# A nanobody against a bacterial SnoaL-like domain-containing protein

Target, a SnoaL-like domain-containing protein: MLTQEAIKELAIDWYKKLDVHVPMVEVLPLLADAELEMVFPEATVYGYAGFEGWFQRVIRIFFDEVHTVKSVESEISGDKATVKVVVQWEASVWNAPEPFSKRIKCDAFQTWEVKLNDAGKVIISKYIVDGLEYHEGSATL

Starting nanobody, numbered sequentially along the chain: QVQLVESGGGLVQAGGSLRLSCAASGFNINKVSFYWYRQAPGKEREWVAAIKWRDGSTEYADSVKGRFTISRDNAKNTVYLQMNSLKPEDTAVYYCYVRTMFDYWGQGTQVTVSA

Predicted starting complex, target first:
């Protein structure tokens, strides 16, 4: 049964896995494959293969990531839902050979579609970054 | 792929005006905030102006407030910097800069303000 609580737990689990850079095998169960669409500001990627390309790029550039979920609001219709997420994202970047890393901090505004899979688990089928709002103290990279 | 291309720089007399353009490709400018920076010879790059994606609000460095205006045209995927009442100290290379998950800089356009 798709519930508000299960969707909030999915969001928390997703960002925890992103923060610690888990192996692909640990994050893929949270995602659809054939119907997965992820829309980032400069790219749209599809399926596990598309996500892997994006994920591997992100984790090679950003470290010490912290996602802080500010809100998760969902509108459930049967076994599917539209979810609005506001999450604060912090990360560090080191541009070799610079002597220090830089820290960024923004709010990301996202729209997801989630559904129950055949095993009754909640998975993300659409993941849209609607936009980013950088905090005043965030570094330029 | 993301590209930012500045244009509109040049030589202008003090008190004059210029309008800089930053044409963006590879993303929608309405999903990201845009910034103008400048760098004078021998100085560090400094922030000049910003326009936020959510509400279109604008911010300016104190040195340019009241003289410079940042704006955007979503249909042309282009951001502008209108520079009025120019001073010799505004002489610099001007860069547009966008923040997605990643940072992108334009190539820069030279503005020279003669006394």
């Amino acid at each position: 049964m798709l519930t508000q609580e299960a969707i909030k737990e999915l969001a928390i689990d997703w960002y925890k896995k992103l923060d610690v850079h888990v192996p692909m095998v640990e994050v893929l169960p949270l995602l659809a494959d054939a119907e997965l669409e992820m829309v980032f500001p400069e790219a749209t990627v599809y399926g596990y293969a598309g996500f892997e390309g994006w994920f591997q790029r992100v984790i090679r550039i950003f470290f010490d990531e912290v996602h802080t979920v500010k809100s998760v609001e969902s509108e459930i219709s049967g076994d599917k839902a539209t979810v609005k997420v506001v999450v604060q994202w912090e990360a560090s970047v080191w541009n070799a050979p610079e002597p220090f890393s830089k820290r960024i901090k923004c709010d990301a505004f996202q729209t997801w579609e989630v559904k129950l899979n055949d095993a009754g688990k909640v998975i993300i089928s659409k993941y849209i970054v609607d936009g980013l709002e950088y905090h005043e103290g965030s570094a330029t990279l | 792929q993301v590209q930012l291309v500045e244009s509109g720089g040049g030589l202008v007399q003090a008190g004059g005006s210029l309008r800089l353009s930053c044409a963006a490709s590879g993303f929608n400018i309405n999903k990201v905030s845009f910034y103008w920076y400048r760098q004078a010879p021998g100085k560090e790059r400094e922030w000049v102006a910003a326009i936020k994606w959510r509400d279109g609000s604008t911010e300016y460095a104190d040195s340019v407030k009241g003289r410079f205006t940042i704006s955007r045209d979503n249909a042309k995927n282009t951001v502008y910097l209108q520079m009025n009442s120019l001073k010799p100290e505004d002489t610099a290379v001007y860069y547009c800069y966008v923040r997605t998950m990643f940072d992108y800089w334009g190539q820069g356009t030279q503005v020279t303000v003669s006394a």

All structures and binding outcomes here were predicted by a model; none was measured.

## CDR1 and CDR3 around the target's Glu42

Round 1 made three substitutions in the binder: Phe27→Tyr in CDR1, and Tyr97→Glu and Phe102→Asn in CDR3. Phe27 had rested against the target's Glu42, Tyr97 against its Thr140, and Phe102 among its Glu42, Trp54, Arg57, Ile61 and Phe62. Against the starting baseline, the trio was predicted to leave a far poorer binder, and it was discarded. The model could not place the variant reliably. A small polar amide seemed ill suited to Phe102's largely hydrophobic surroundings, but any of the three changes could have contributed.

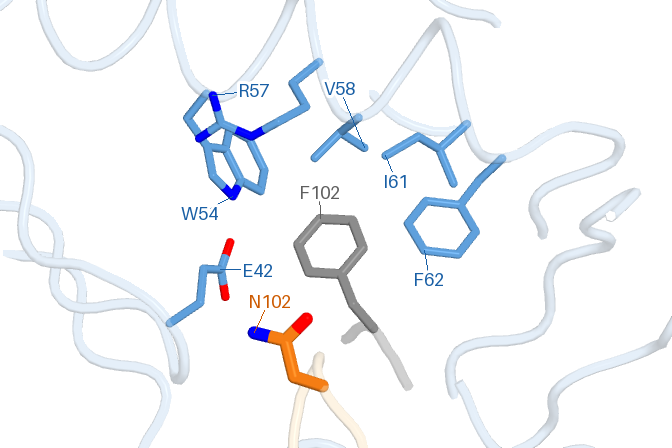
Phe102→Asn, with the old side chain gray, the new one orange, and the target's Glu42, Trp54, Arg57, Val58, Ile61 and Phe62 blue. Only one of the repeated predictions is pictured each time, with dashes for its possible hydrogen bonds; only those that persist from model to model count as bonds in the text.

Round 2 combined Phe27→Tyr with Arg99→Phe and Tyr104→Thr in CDR3. Arg99 had lain against the target's Tyr134 and hydrogen-bonded to its Ser138 and Ala139 backbone. Phe27 and Tyr104 had both touched the target's Glu42, Tyr104 with a hydrogen bond. Next to the baseline, the variant was predicted to bind far worse. No dependable complex emerged, so the loss of those hydrogen bonds remained only a possible cause.

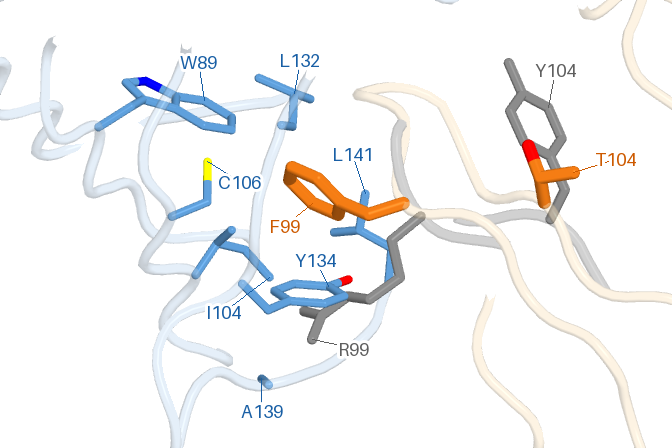
Arg99→Phe and Tyr104→Thr, with target residues including Tyr134, Ala139 and Leu141.

## CDR1 beside the target's Pro41

Round 3 tried Gly26→Leu, where the glycine had only grazed the target's Pro41 and Glu42. The model expected binding to rise, and the variant became the baseline. Leucine made hardly any contact either, but the binder's Asn28 now met the target's Pro41 and hydrogen-bonded to the backbone there and at Phe40. Some contacts disappeared, including the bond from the binder's Lys31 to the target's Val129 backbone. Replacing a flexible glycine may have steadied the loop in a more useful shape.

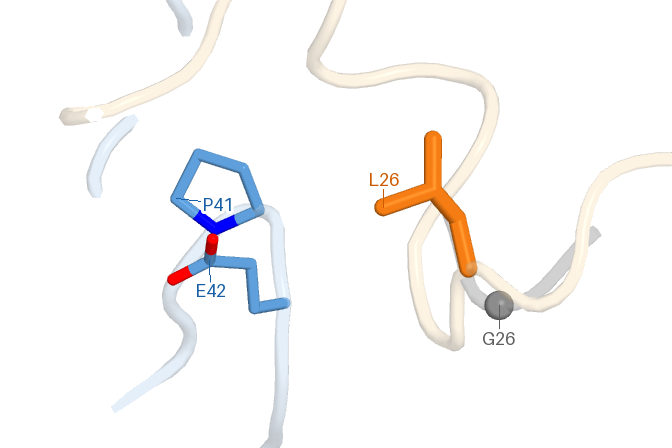
Gly26→Leu, with the target's Pro41 and Glu42.

Round 4 made Ile29→Met, at a CDR1 position with no lasting target contact. Bearing this substitution, the binder was predicted to bind more strongly, and Met29 joined Leu26 in the baseline. Methionine also stayed clear of the target, yet the binder's Lys31 reached the target's Val39 and Ile128, and the binder's Met101 regained the target's Trp54. The binder's Arg99 lost its bond to the target's Ser138. The benefit was presumably indirect, perhaps through repacking beneath the loop.

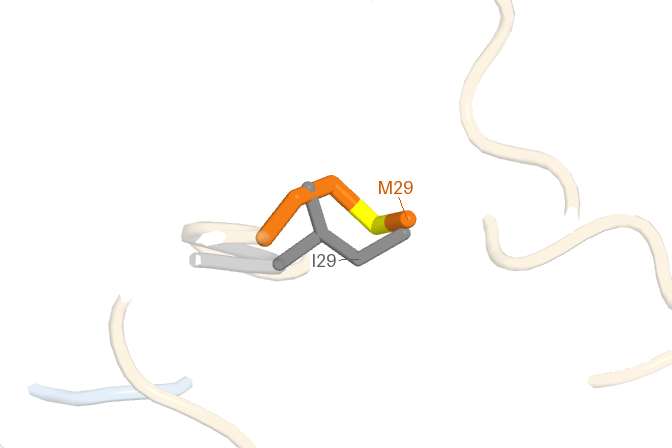
Ile29→Met, with no target residue near enough to draw.

Round 5 tested Lys31→Ala. The lysine had lain against the target's Val39, Pro41, Ile128 and Asp130. In predicted binding, variant versus baseline was roughly a tie, and the lysine stayed. Alanine retained only the Pro41 contact, suggesting that the others were worth little overall. A long, flexible side chain can cost about as much to immobilize as its contacts repay.

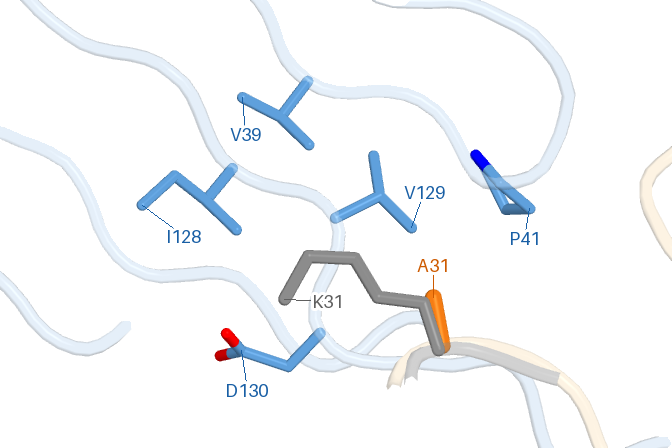
Lys31→Ala, with the target's Val39, Pro41, Ile128, Val129 and Asp130.

## CDR3 between the target's helix and tail

Round 6 made Phe102→Ala, at the ring that had sat against the target's Arg57, Ile61 and Phe62. The computed call was worse binding. Alanine merely brushed the target's Glu42, and the binder's Lys31 and Met101 lost the contacts gained in round 4. This isolated change suggested that the ring both buried nonpolar surface along the target's helix and helped seat other binder residues.

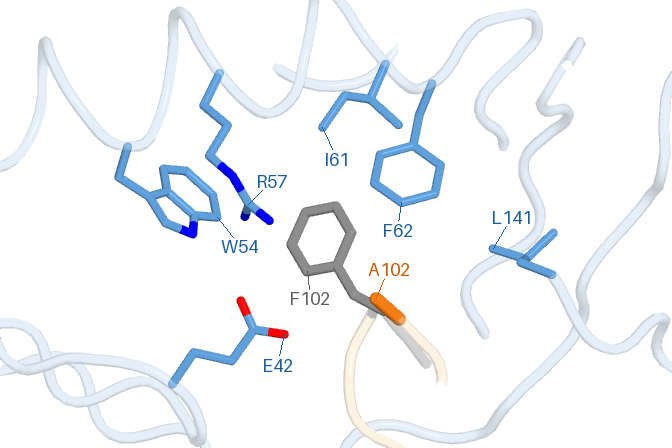
Phe102→Ala, with target residues including Glu42, Arg57, Ile61 and Phe62.

Round 7 moved next door with Asp103→Phe. The aspartate had touched the target's terminal Leu141 and hydrogen-bonded to its backbone. Against the baseline, the substitution was predicted to leave a poorer binder. The ring reached the target's Ile104, Tyr134 and Leu141 but could not make that bond. New hydrogen bonds appeared elsewhere, while the binder's Met101 and Arg99 lost the target's Phe62 and Thr140, respectively. Accommodating the ring may have shifted CDR3 at a cost that the added contacts did not cover.

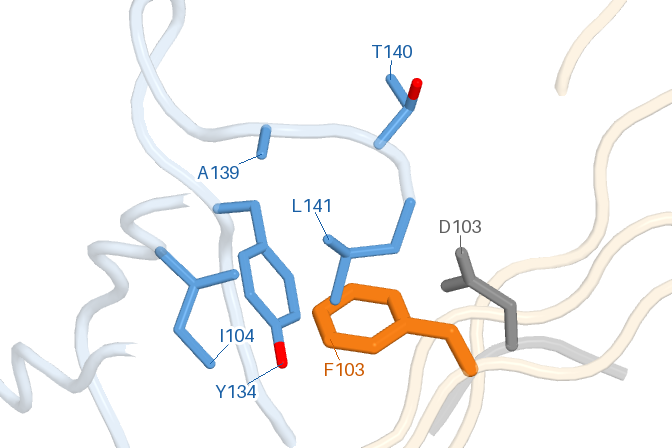
Asp103→Phe, with the target's Ile104, Tyr134, Ala139, Thr140 and Leu141.

Round 8 combined Lys31→Ala, Asp103→Val and Tyr104→Phe. Lys31 had touched the target's Val39, Pro41, Ile128 and Asp130, while Asp103 and Tyr104 had hydrogen-bonded to the target's Leu141 backbone and Glu42, respectively. Next to the baseline, the variant was modelled as binding better, and all three substitutions were carried forward. Ala31 still met the target's Pro41, Val103 its Leu141 and Phe104 its Glu42, without either hydrogen bond. Since Lys31→Ala alone had made little difference, the gain probably involved one or both CDR3 changes. Nonpolar side chains may have preserved the fit while avoiding the cost of stripping water from polar groups.

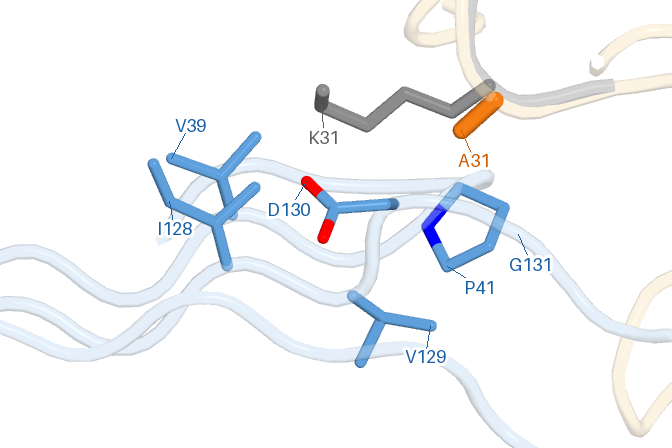
Lys31→Ala, with target residues including Val39, Pro41, Ile128 and Asp130.

Round 9 tried Val103→Phe, where the valine had leaned on the target's Leu141. The model expected binding to fall sharply. Phenylalanine again reached the target's Ile104, Tyr134 and Leu141, but CDR1 contacts rearranged, and in the binder's CDR2 both Trp53's contact and Arg54's salt bridge with the target's Glu133 disappeared. Having fared worse than both aspartate and valine, the ring seemed too bulky to fit here without disturbing distant parts of the interface.

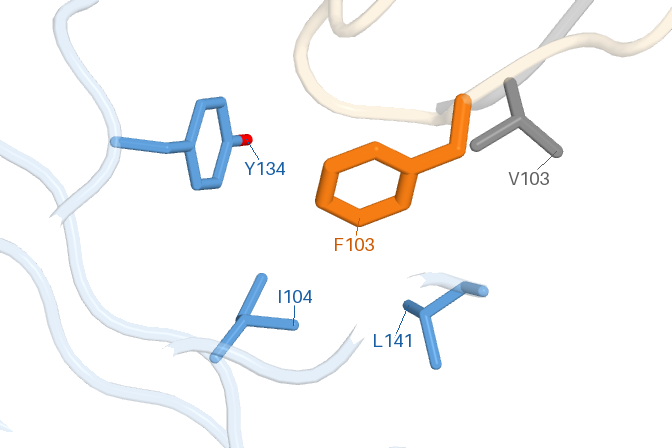
Val103→Phe, with the target's Ile104, Tyr134 and Leu141.

## CDR1 and CDR2 along the target's Pro41 loop and strands

Round 10 made Phe27→Val, at the ring lying against the target's Glu42. Bearing this substitution, the binder was predicted to bind far less strongly. Valine only skimmed the target's Pro41. The binder's Val32 lost that same proline, and its Trp53 came away from the target's Phe109 and Asp130. A short, branched side chain apparently could not replace a ring that helped position CDR1 and, indirectly, CDR2.

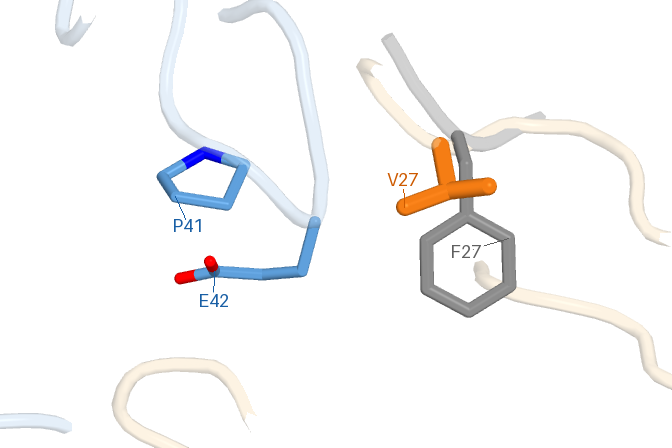
Phe27→Val, with the target's Pro41 and Glu42.

Round 11 brought together Phe27→Tyr, Arg54→Leu and Phe104→Leu. Both phenylalanines had touched the target's Glu42, while Arg54 had met its Phe109 and formed a salt bridge with its Glu133. In predicted binding, the advantage went to the baseline by a wide margin, and the variant's placement was uncertain. Leucine could not supply the salt bridge, which offered one explanation. Every variant containing Tyr27 had fared badly, but that substitution was never tested alone.

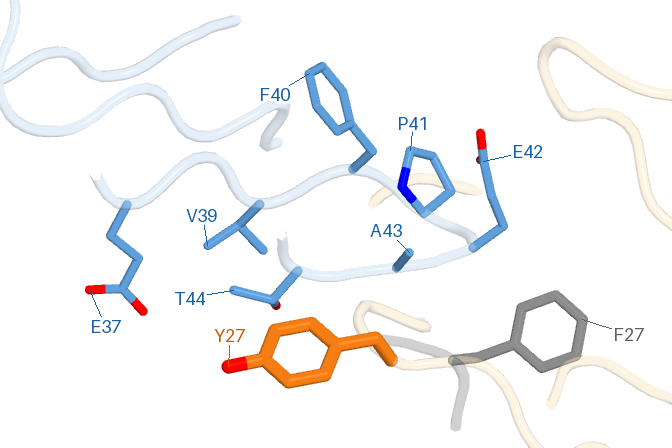
Phe27→Tyr, with target residues including Val39, Phe40, Pro41, Glu42 and Ala43.

Round 12 tested Val32→Pro in CDR1, where the valine had rested on the target's Pro41. The computed call was far worse binding, with no trustworthy arrangement to inspect. Proline restricts the backbone and removes its amide hydrogen, so a distorted loop was a plausible cause.

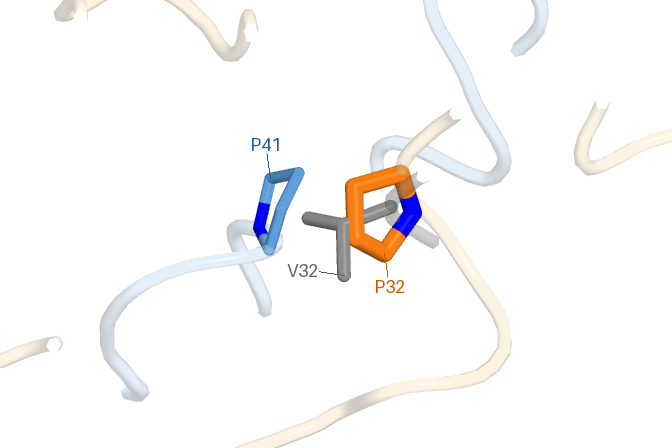
Val32→Pro, with the target's Pro41.

Round 13 made Asn28→Phe. The asparagine had fitted against the target's Val39 and Pro41, with a backbone-to-backbone hydrogen bond to the proline. Against the baseline, the substitution was predicted to leave a much poorer binder. The model found no convincing way to seat it. A large ring may have prevented the close approach that the backbone bond required.

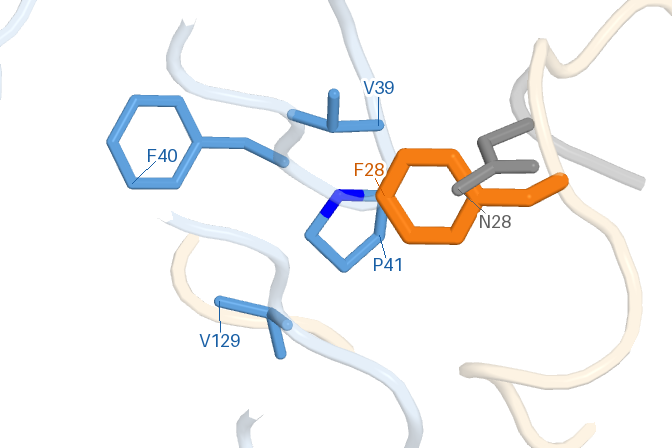
Asn28→Phe, with the target's Val39, Phe40, Pro41 and Val129.

Round 14 combined Leu26→His, Asn28→Tyr and Arg54→Thr. Leu26 had scarcely reached the target's Glu42, whereas Asn28 had engaged its Val39 and Pro41, and Arg54 its Phe109 and Glu133. Next to the baseline, the variant was expected to bind far worse, and its contacts could not be reliably assigned. An aromatic residue at binder position 28 echoed round 13, and removing the arginine echoed round 11, but their effects could not be separated.

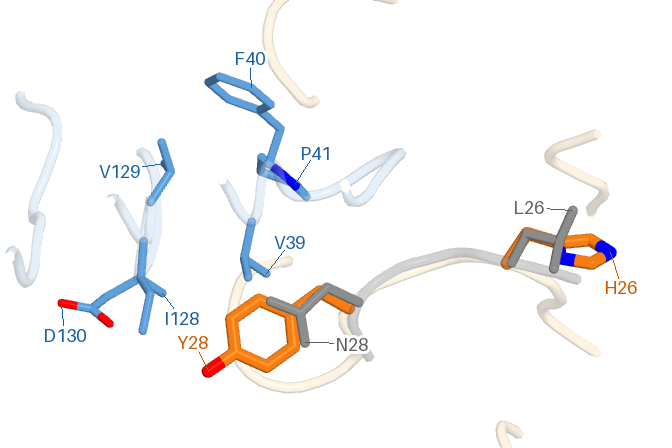
Asn28→Tyr and Leu26→His, with target residues including Val39, Phe40, Pro41 and Val129.

## The centre and rim of the interface

Round 15 tried Phe102→Ile in CDR3, where the ring had touched the target's Glu42, Arg57, Ile61 and Phe62. The model expected binding to fall. Isoleucine kept only a faint contact with the target's Phe62. Together with the alanine result, this suggested that hydrophobicity alone was insufficient, and that the site favored the reach and flat face of a ring.

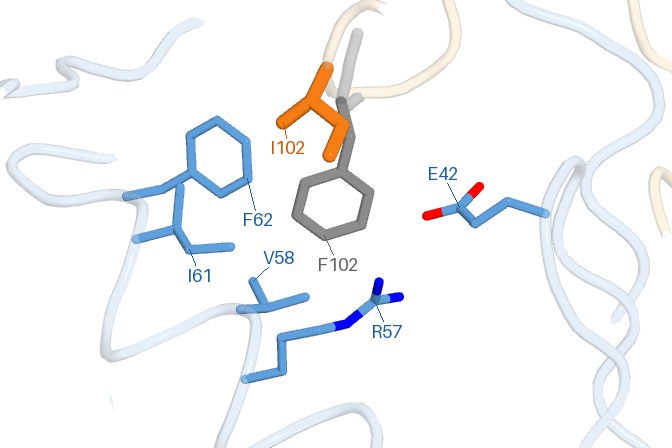
Phe102→Ile, with the target's Glu42, Arg57, Val58, Ile61 and Phe62.

Round 16 made Thr100→Ser in CDR3. Threonine had nestled against the target's Pro41 and Glu42, hydrogen-bonding to that glutamate and, through backbone, to the target's Tyr134. Bearing serine, the binder was predicted to bind less strongly. Serine preserved all those interactions, so the local contacts did not explain the result. Despite gains elsewhere, the binder's Val32 lost the target's Pro41, and its Phe102 lost the target's Glu42 and Arg57. Threonine's methyl group may have helped hold the loop in register.

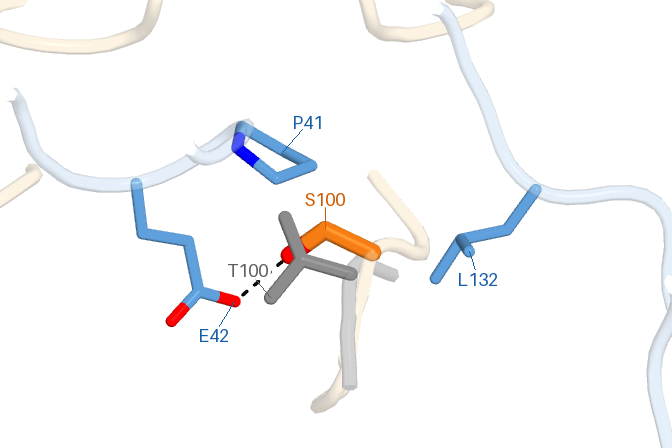
Thr100→Ser, with the target's Pro41, Glu42 and Leu132.

Round 17 tested Leu26→His alone, where the CDR1 leucine had just grazed the target's Glu42. In predicted binding, variant versus baseline was about a tie, so leucine stayed. Histidine made the same marginal contact. That two such different side chains served similarly supported the idea that round 3's gain came from replacing glycine. It also pointed to the other substitutions as the likelier causes of round 14's decline.

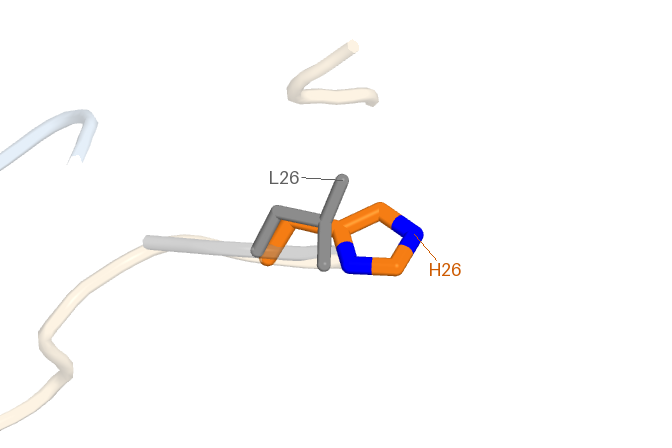
Leu26→His, with no target residue near enough to draw.

## What the target wants from a binder

The best design was the baseline from round 8, carrying Gly26→Leu, Ile29→Met, Lys31→Ala, Asp103→Val and Tyr104→Phe. It was predicted to bind far better than the starting nanobody, and its interface was modelled with confidence.

Final sequence: QVQLVESGGGLVQAGGSLRLSCAASLFNMNAVSFYWYRQAPGKEREWVAAIKWRDGSTEYADSVKGRFTISRDNAKNTVYLQMNSLKPEDTAVYYCYVRTMFVFWGQGTQVTVSA

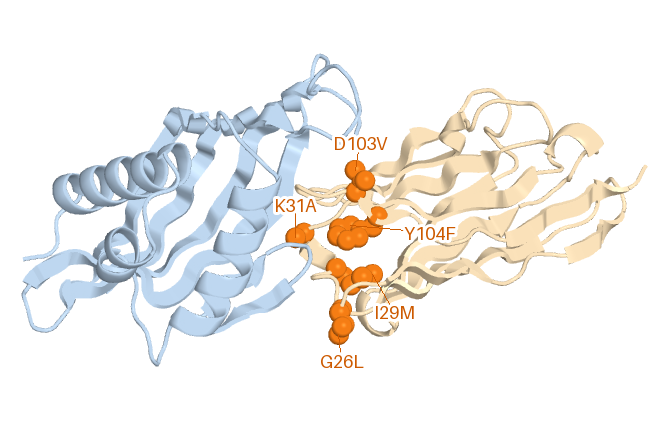
The whole final complex, with the target pale blue, the binder pale orange and the side chains that differ from the start as orange spheres.

The predictions favored a binder that surrounded the target's Pro41 and Glu42. On the binder, that meant phenylalanine at 27, a compact asparagine at 28, valine at 32, threonine at 100 and an aromatic ring at 104, whose hydroxyl appeared dispensable. The target's hydrophobic helical patch favored the binder's Phe102 over smaller side chains. Beside it, the binder's Met101, never varied, touched the target's Trp54, Val58, Phe62 and Trp89.

At the target's Leu141, the predictions favored a modest side chain such as valine at binder position 103. The binder's Arg99 held the target's Tyr134 and tail, while its Trp53 and Arg54 covered the target's Phe109 and Glu133, though none of these three was tested alone. Within CDR1, leucine or histidine at 26 and methionine at 29 appeared to help indirectly, and alanine sufficed at 31.

The changes to avoid in the binder, by these predictions, were shrinking positions 27, 100 or 102, placing a bulky ring at 28 or 103, and introducing proline at 32. Extra contacts at one residue were a poor guide to predicted binding when the other loops lost their hold.